Scientist: The target is ATPase P from Bacillota, possibly a single domain of it: MFSYNIPGRGIIHIEHLVLDLNGTIAVDGKIIPAVFPLLEQIQENLTVHIITSDTFGSVEEQCQGLPFVIKKLSSGDHIREKEEYVKTLGVHKVLAIGNGVNDARMLKNSILSIAVIGREGCAREALFNAQIIVQSIEDALALVLNPQRMRATLRSY

The starting design is a 66-residue minibinder: SREAFEAYFRKRARRYIRIMEKFGYDDEETELLAKALAKYYVPKNEDFSEDELYEFAKEVLREENQ

In silico complex, binder last:
């Protein structure tokens, strides 16, 4: 569990990190190298969830031996599926990170949320519904690991 | 201990390097992994410099490329 003391918002207790795969932690289907050591540090305190529509199992294989939860999406309404997943975890203890239209409701409903303007771009719907915007997943994950930086970014006073 | 962490670090580095080879990452991307391991995969209770960890990761890279 990570705890963030944010003046103007109170103390926020995060138990779950929920990550979209494509456009967020991966570029052209490959996980960005820095993501591996950063998530390995984060998983010591948070349950890490990776949301994917990948049917080939490459994400599971890349993450074999790491305690990540892989949430596979169906062929249906991905916006609703992502939203329902974070609601099931408890939105008040979720930090969500995404970049796409399909992330918008998940980002809006999670107590903390980050939109990534990465190499695959970032949909305006993700920008409008996230609380923090970063230019790389490395910066997003480093922010998760740094309570004082999180506080400084989100404090109202 | 330092020895226990070094062994663990090298084991994790080797695992990620093998994943990258299997999934078609190039040499530049694999070098970025080595740098990221050194920067972010830091022990809580042992005093390693980033340079020391980076050299461990580069040694593993050389071993895996043989």
């Amino acid at each position: 569990m990570f705890s963030y003391n944010i003046p103007g918002r109170g103390i926020i207790h995060i138990e779950h990190l929920v990550l979209d795969l494509n456009g967020t932690i991966a570029v052209d289907g490959k996980i960005i190298p820095a993501v591996f050591p950063l998530l390995e540090q984060i998983q010591e305190n948070l349950t890490v969830h990776i949301i994917t529509s990948d049917t080939f199992g490459s994400v599971e294989e890349q993450c074999q031996g790491l305690p990540f939860v892989i949430k596979k999406l169906s062929s249906g309404d991905h916006i609703r599926e992502k939203e329902e997943y974070v609601k099931t975890l408890g939105v008040h203890k979720v930090l969500a990170i995404g970049n796409g239209v399909n992330d918008a409701r998940m980002l809006k409903n999670s107590i903390l949320s980050i939109a990534v303007i990465g190499r695959e771009g970032c949909a305006r719907e993700a920008l409008f519904n996230a609380q923090i915007i970063v230019q790389s997943i490395e910066d997003a994950l480093a922010l998760v690991l740094n309570p004082q930086r999180m506080r400084a970014t989100l404090r109202s006073y | 201990s330092r020895e226990a962490f070094e062994a663990y670090f090298r084991k994790r580095a080797r695992r990620y390097i093998r994943i990258m080879e299997k999934f078609g990452y190039d040499d530049e991307e694999t070098e970025l992994l080595a740098k990221a391991l050194a920067k972010y995969y830091v022990p809580k209770n042992e005093d390693f410099s980033e340079d020391e960890l980076y050299e461990f990761a580069k040694e593993v890279l050389r071993e895996e490329n043989q």

How does it sit?

Colleague: Its first two helices and their connecting loop cover the target's Pro33, Phe36 and Pro37, with salt bridges around the edge. All structures and outcomes here are computed, not measured.

Scientist: Binder Tyr25, in the loop, packs against target Lys30, Ile31 and Pro33 and hydrogen-bonds to Ile31's backbone. Binder Glu29 pairs with Lys30. Judge Tyr25→Gln with Glu29→Lys: does binding drop?

Colleague: Yes, predicted binding drops sharply, leaving no reliable pose. Losing the ring or facing lysine with lysine could each be responsible.

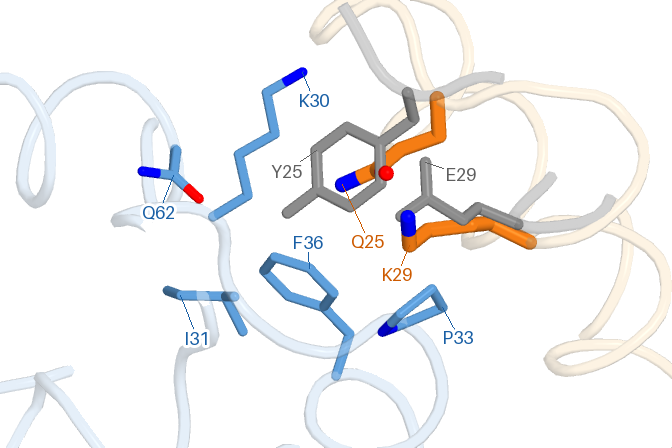
Tyr25→Gln and Glu29→Lys near target Lys30, Ile31 and Pro33, with old side chains gray, new ones orange and target residues blue. These views use one predicted model apiece and draw its polar contacts as dashes; some don't hold up in repeat predictions, and the text doesn't count them.

Scientist: Tighter or looser after Tyr25→Leu alone?

Colleague: Much looser in the prediction, again without a dependable pose. Hydrophobicity alone seems no substitute for tyrosine's ring and hydroxyl.

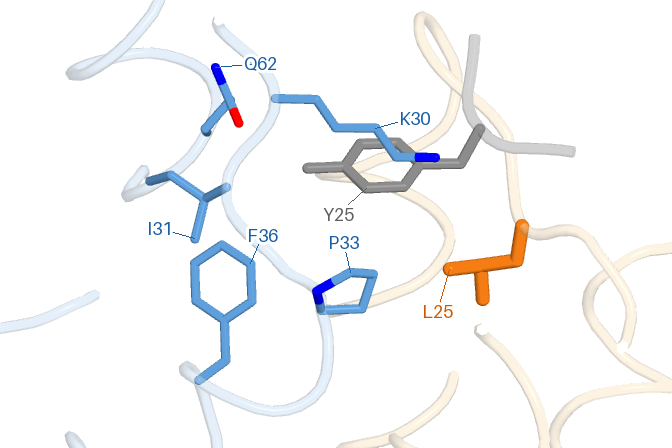
Tyr25→Leu near target Lys30, Ile31 and Pro33.

Scientist: Phe23, on helix 1, lies against target Ser58, Glu61 and Gln62. Would skipping Phe23→Leu mean missing a better binder?

Colleague: No, predicted binding declines. The smaller leucine probably covers too little: it misses Ser58, and binder Lys39 and Tyr40 lose target Glu138.

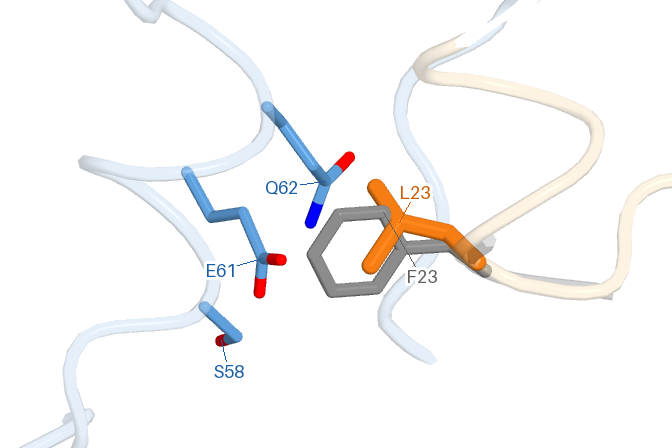
Phe23→Leu beside target Ser58, Glu61 and Gln62.

Scientist: Met20 rests on target Pro33 and Phe36, and Ala36, on helix 2, on target Ala34. Does binding drop with Met20→Phe plus Ala36→Trp?

Colleague: Yes, steeply, and no convincing pose is predicted. Either bulky ring might crowd the interface.

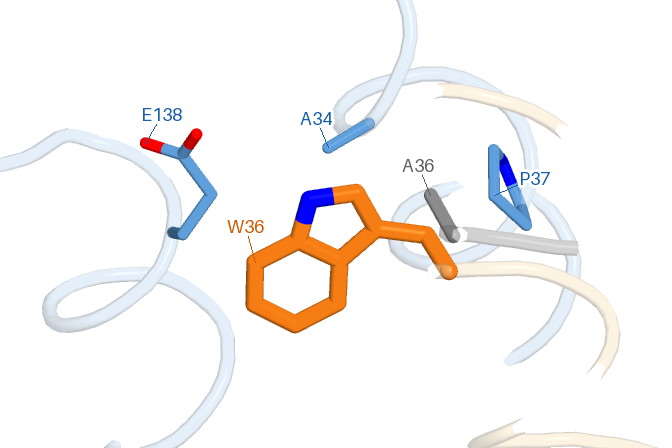
Ala36→Trp near target Ala34, Pro37 and Glu138.

Scientist: Arg12, on helix 1, forms a salt bridge with target Glu40. Tighter or looser after Arg12→Ile?

Colleague: Tighter, by prediction, making this the incumbent. Isoleucine packs against Glu40, as does binder Tyr16, while binder Arg15 takes over the bridge. Binder Tyr8 gains a hydrogen bond to target Glu44, though Lys39 loses its bridge to target Glu138. Adding packing while a neighbor supplies the charge may explain the gain.

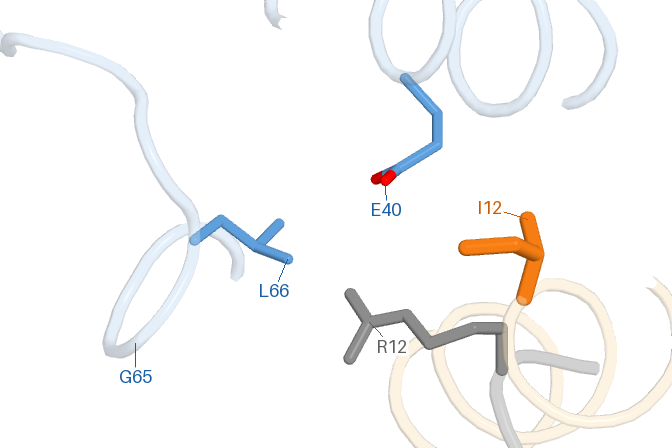
Arg12→Ile beside target Glu40 and Leu66.

Scientist: I'm tempted to skip Met20→Val, at the contact with target Pro33 and Phe36. Would I miss a better binder?

Colleague: No, predicted binding falls heavily. Valine makes no lasting contact, probably being too short. Binder Ile19 picks up Phe36, but Ile12 loses target Glu40.

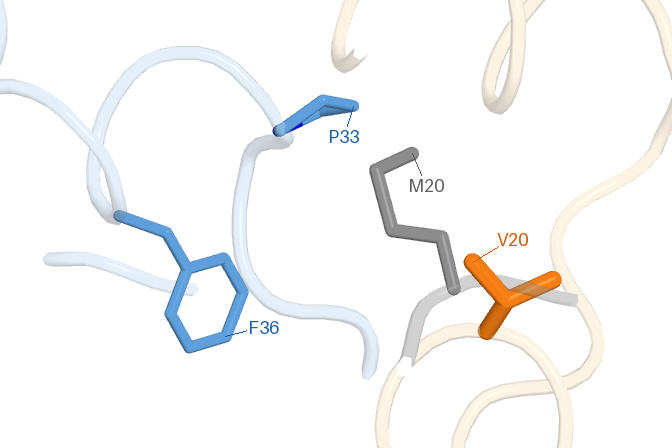
Met20→Val opposite target Pro33 and Phe36.

Scientist: Glu29 pairs with target Lys30, and Lys44, on helix 2, now leans on target Gln41. Judge Glu29→Ile with Lys44→Ser: does binding drop?

Colleague: Yes, the prediction is far weaker, with no trustworthy pose. The missing salt bridge is one suspect, serine's short reach another.

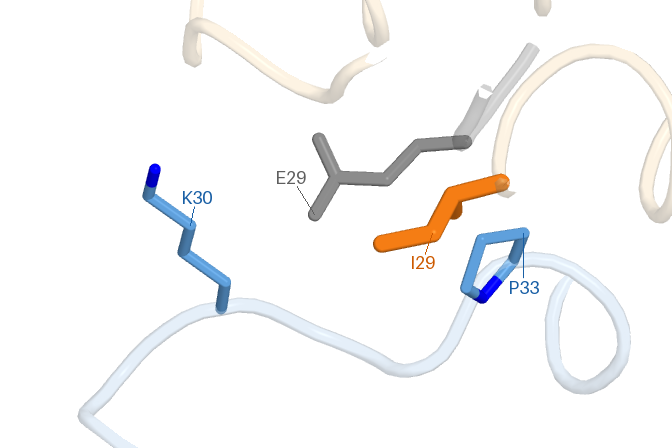
Glu29→Ile near target Lys30 and Pro33.

Scientist: Leu33, on helix 2, sits against target Pro33 and Pro37. Tighter or looser after Leu33→Met?

Colleague: Much looser, as modelled. Methionine keeps those contacts, though binder Tyr41 loses Pro37. Leucine's branched shape may fit better.

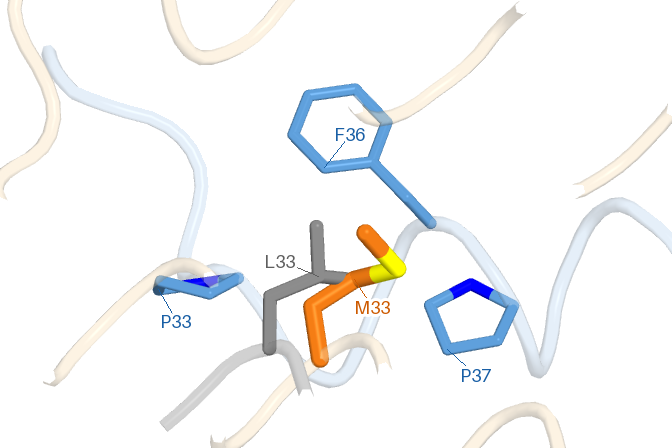
Leu33→Met against target Pro33, Phe36 and Pro37.

Scientist: Ile12 packs on target Glu40, while Glu55, on helix 3, has no regular partner. Would skipping Ile12→Arg with Glu55→Ala cost me a better binder?

Colleague: No, predicted binding declines. Arginine reclaims the Glu40 bridge from binder Arg15, and Tyr8 loses target Glu44. Ala55 stays clear of the target, so undoing the earlier gain is the likelier cause.

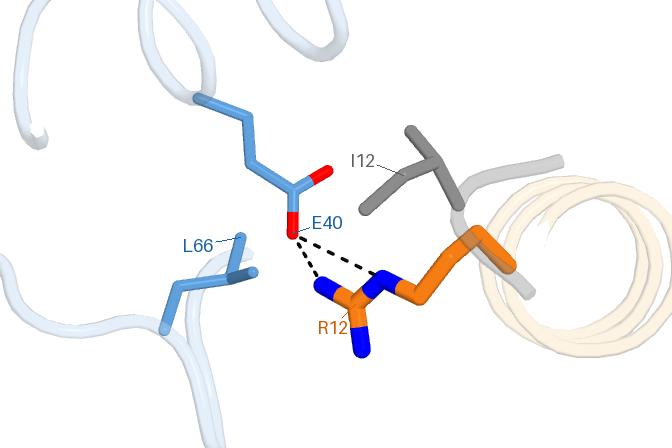
Ile12→Arg beside target Glu40 and Leu66.

Scientist: Judge Glu29→Leu with Leu33→Ala, at the target's Lys30 and prolines respectively. Does binding drop?

Colleague: Yes, predicted binding plunges, and the pose is uncertain. The pair removes both charge and central packing, so either could matter.

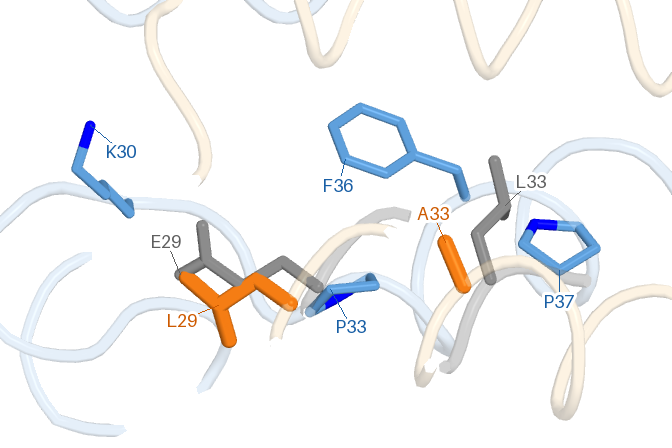
Glu29→Leu and Leu33→Ala near target Lys30, Pro33 and Pro37.

Scientist: Phe23 now touches target Glu61 and Gln62, and Ala36 still meets target Ala34. Tighter or looser after Phe23→Tyr plus Ala36→Leu?

Colleague: Far looser, with no credible pose predicted. Binder position 36 may lack room, but the added hydroxyl could also be at fault.

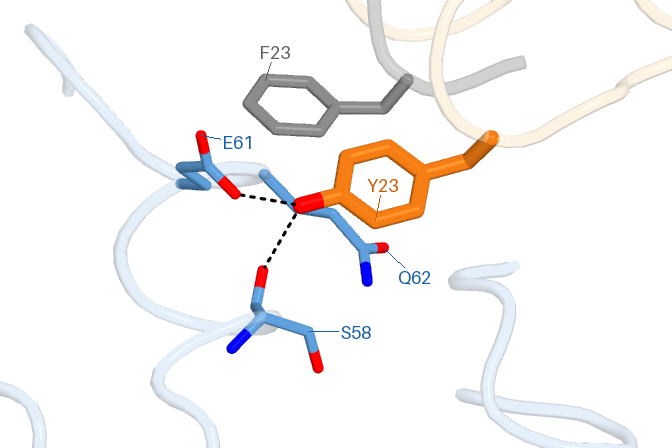
Phe23→Tyr beside target Ser58, Glu61 and Gln62.

Scientist: Tyr41, on helix 2, covers target Pro37 and Gln41. Would skipping Tyr41→Leu with Glu29→Phe, at the Lys30 bridge, mean missing a better binder?

Colleague: No, predicted binding is far weaker. Leu41 only grazes the target. Phe29 trades the bridge for target Pro33, perhaps displacing binder Tyr25, which loses its packing on Pro33 and Ile31.

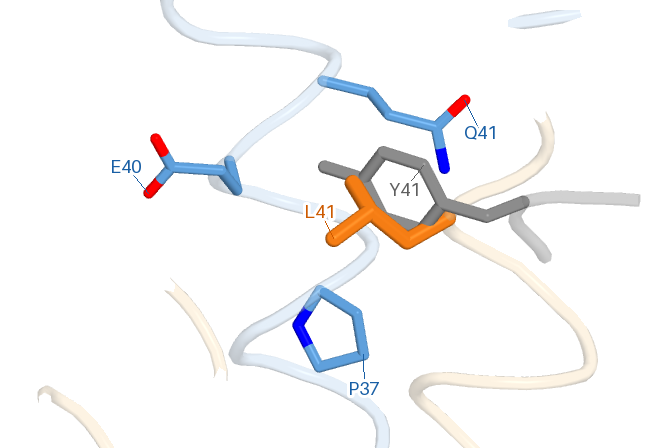
Tyr41→Leu near target Pro37, Glu40 and Gln41.

Scientist: Ile12 rests on target Glu40, and Leu33 on the prolines. Does binding drop with Ile12→Phe plus Leu33→Ile?

Colleague: Yes, sharply, and the predicted pose is unreliable. Both stay hydrophobic, suggesting that shape matters at one site or both.

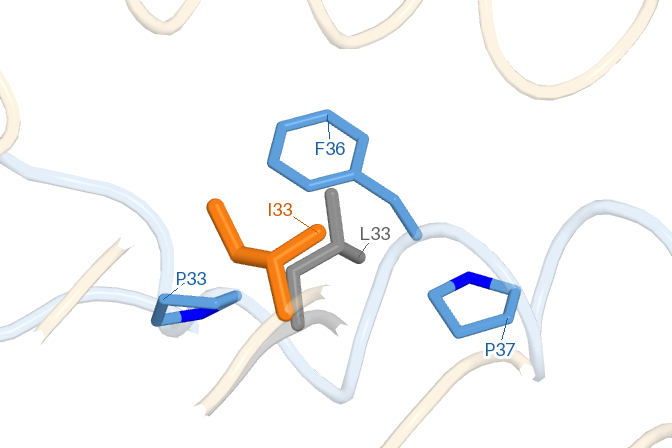
Leu33→Ile near target Pro33, Phe36 and Pro37.

Scientist: Leu32, on helix 2, just brushes target Pro33, and Lys44 leans on target Gln41. Tighter or looser after Leu32→Glu with Lys44→Leu?

Colleague: Tighter in the prediction, so both enter the incumbent. Glu32 packs against Pro33, and Leu44 keeps Gln41. Glutamate may suit an exposed edge, and leucine may pack more neatly, but their contributions can't be separated.

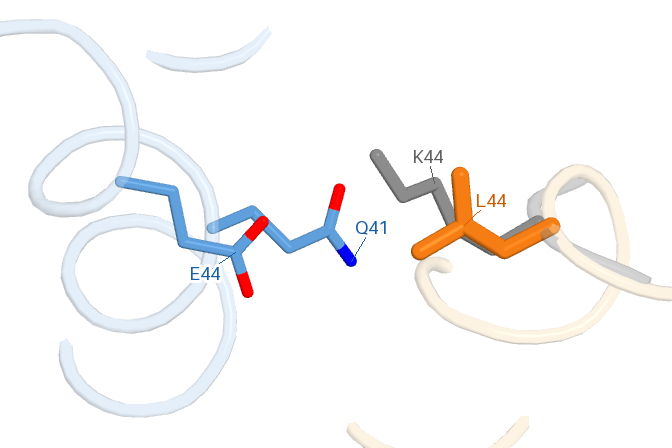
Lys44→Leu beside target Gln41 and Glu44.

Scientist: Leu33 still sits on the target's prolines. Would skipping Leu33→Met in this new background mean missing a better binder?

Colleague: No, predicted binding declines, though less steeply than before. Methionine holds the prolines and binder Lys39 regains target Glu138, so the contacts don't explain it.

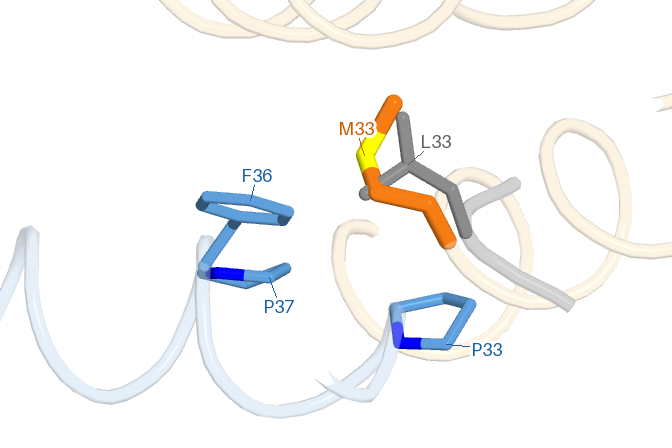
Leu33→Met against target Pro33, Phe36 and Pro37.

Scientist: Tyr16, on helix 1, packs against target Phe36, Glu40 and Leu66 and hydrogen-bonds to Glu40. Judge Tyr16→His: does binding drop?

Colleague: Yes, predicted binding drops a long way. Histidine keeps the hydrogen bond but misses Leu66, suggesting that the larger, more hydrophobic ring matters.

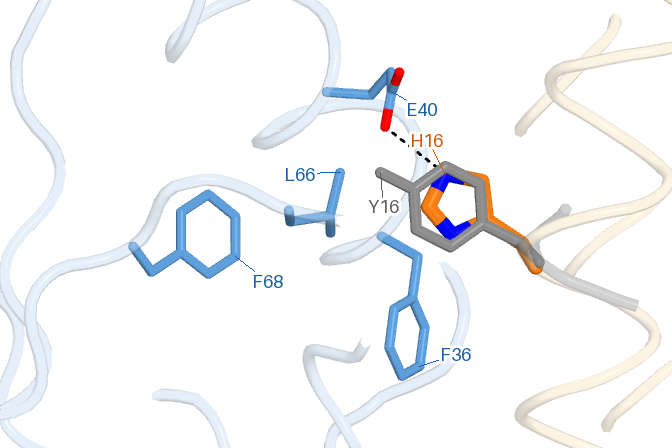
Tyr16→His among target Phe36, Glu40 and Leu66.

Scientist: Ile19 touches target Leu66, and Leu37 touches target Pro37. Tighter or looser after Ile19→Tyr with Leu37→Tyr?

Colleague: Much looser, by prediction. Tyr19 adds target Phe36 and Gln62, and Tyr37 keeps Pro37, but binder Tyr40 loses its hydrogen bond to target Glu138. Extra bulk may unsettle the fit.

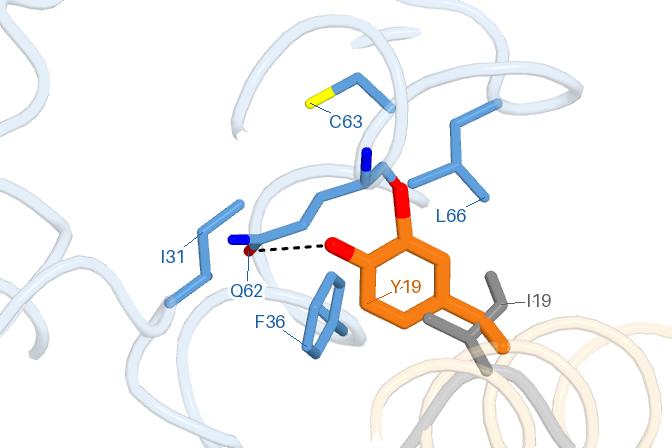
Ile19→Tyr near target Phe36, Gln62 and Leu66.

Scientist: Tyr8 hydrogen-bonds to target Glu44, while Arg15 bridges to target Glu40 and packs on Leu66. Would skipping Tyr8→Arg with Arg15→Lys mean missing a better binder?

Colleague: Yes, predicted binding improves, and this becomes the incumbent. Arg8 forms a salt bridge with Glu44, and Lys15 keeps arginine's contacts. The new charge pair plausibly helps, though neither mutation appears alone.

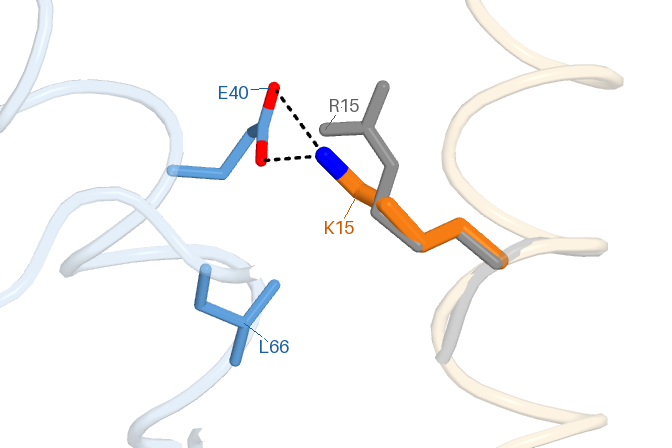
Arg15→Lys beside target Glu40 and Leu66.

Scientist: Met20 still meets target Pro33 and Phe36, while Phe56, on helix 3, makes no steady target contact. Does binding drop with Met20→Val plus Phe56→Glu?

Colleague: Yes, heavily in the prediction. Neither new residue holds the target, and binder Ile12 and Tyr16 lose their packing on target Glu40. That echoes valine alone, though Glu56 might also disturb the binder's fold.

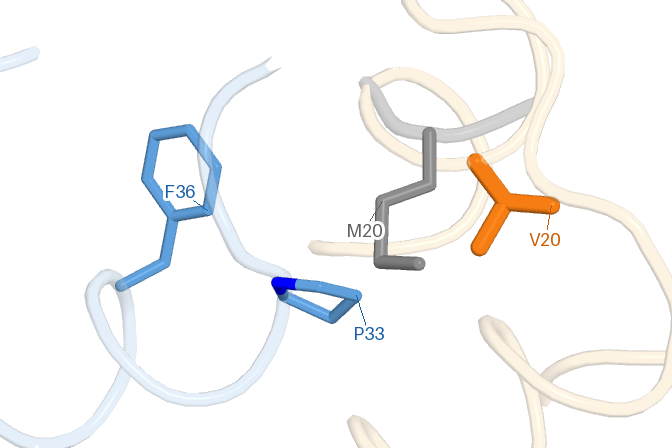
Met20→Val opposite target Pro33 and Phe36.

Scientist: Which design is best overall?

Colleague: The one carrying Tyr8→Arg, Arg12→Ile, Arg15→Lys, Leu32→Glu and Lys44→Leu: SREAFEARFRKIARKYIRIMEKFGYDDEETEELAKALAKYYVPLNEDFSEDELYEFAKEVLREENQ

It is predicted to bind far better than the start, with a confident interface. Its Glu32 also forms a salt bridge with target Arg119, though it sits near the like-charged target Glu138.

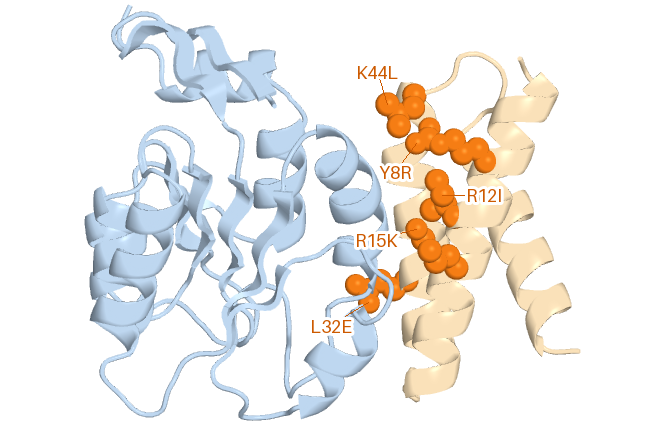
The final complex, target pale blue and binder pale orange, with side chains that differ from the start as orange spheres.

Scientist: So what does this target want?

Colleague: The predictions favor closely fitted packing over the target's Pro33, Phe36, Pro37 and Leu66, supplied by the binder's large Tyr16, long Met20 and branched Leu33. Alongside, they favor the aromatic Phe23 against target Glu61 and Gln62, and Tyr25 against target Ile31.

At the edge, they favor a hydrophobic Ile12 on target Glu40, with positive residues at binder positions 8 and 15 facing target Glu44 and Glu40. Glu32 and Leu44 are supported as a pair. Glu29 opposite target Lys30, a small Ala36 and Tyr41 look worth keeping, though the evidence comes only from combined mutations.

They disfavor shrinking binder positions 16, 20, 23 or 25, replacing Leu33 even conservatively, and adding bulky rings in pairs around the central patch.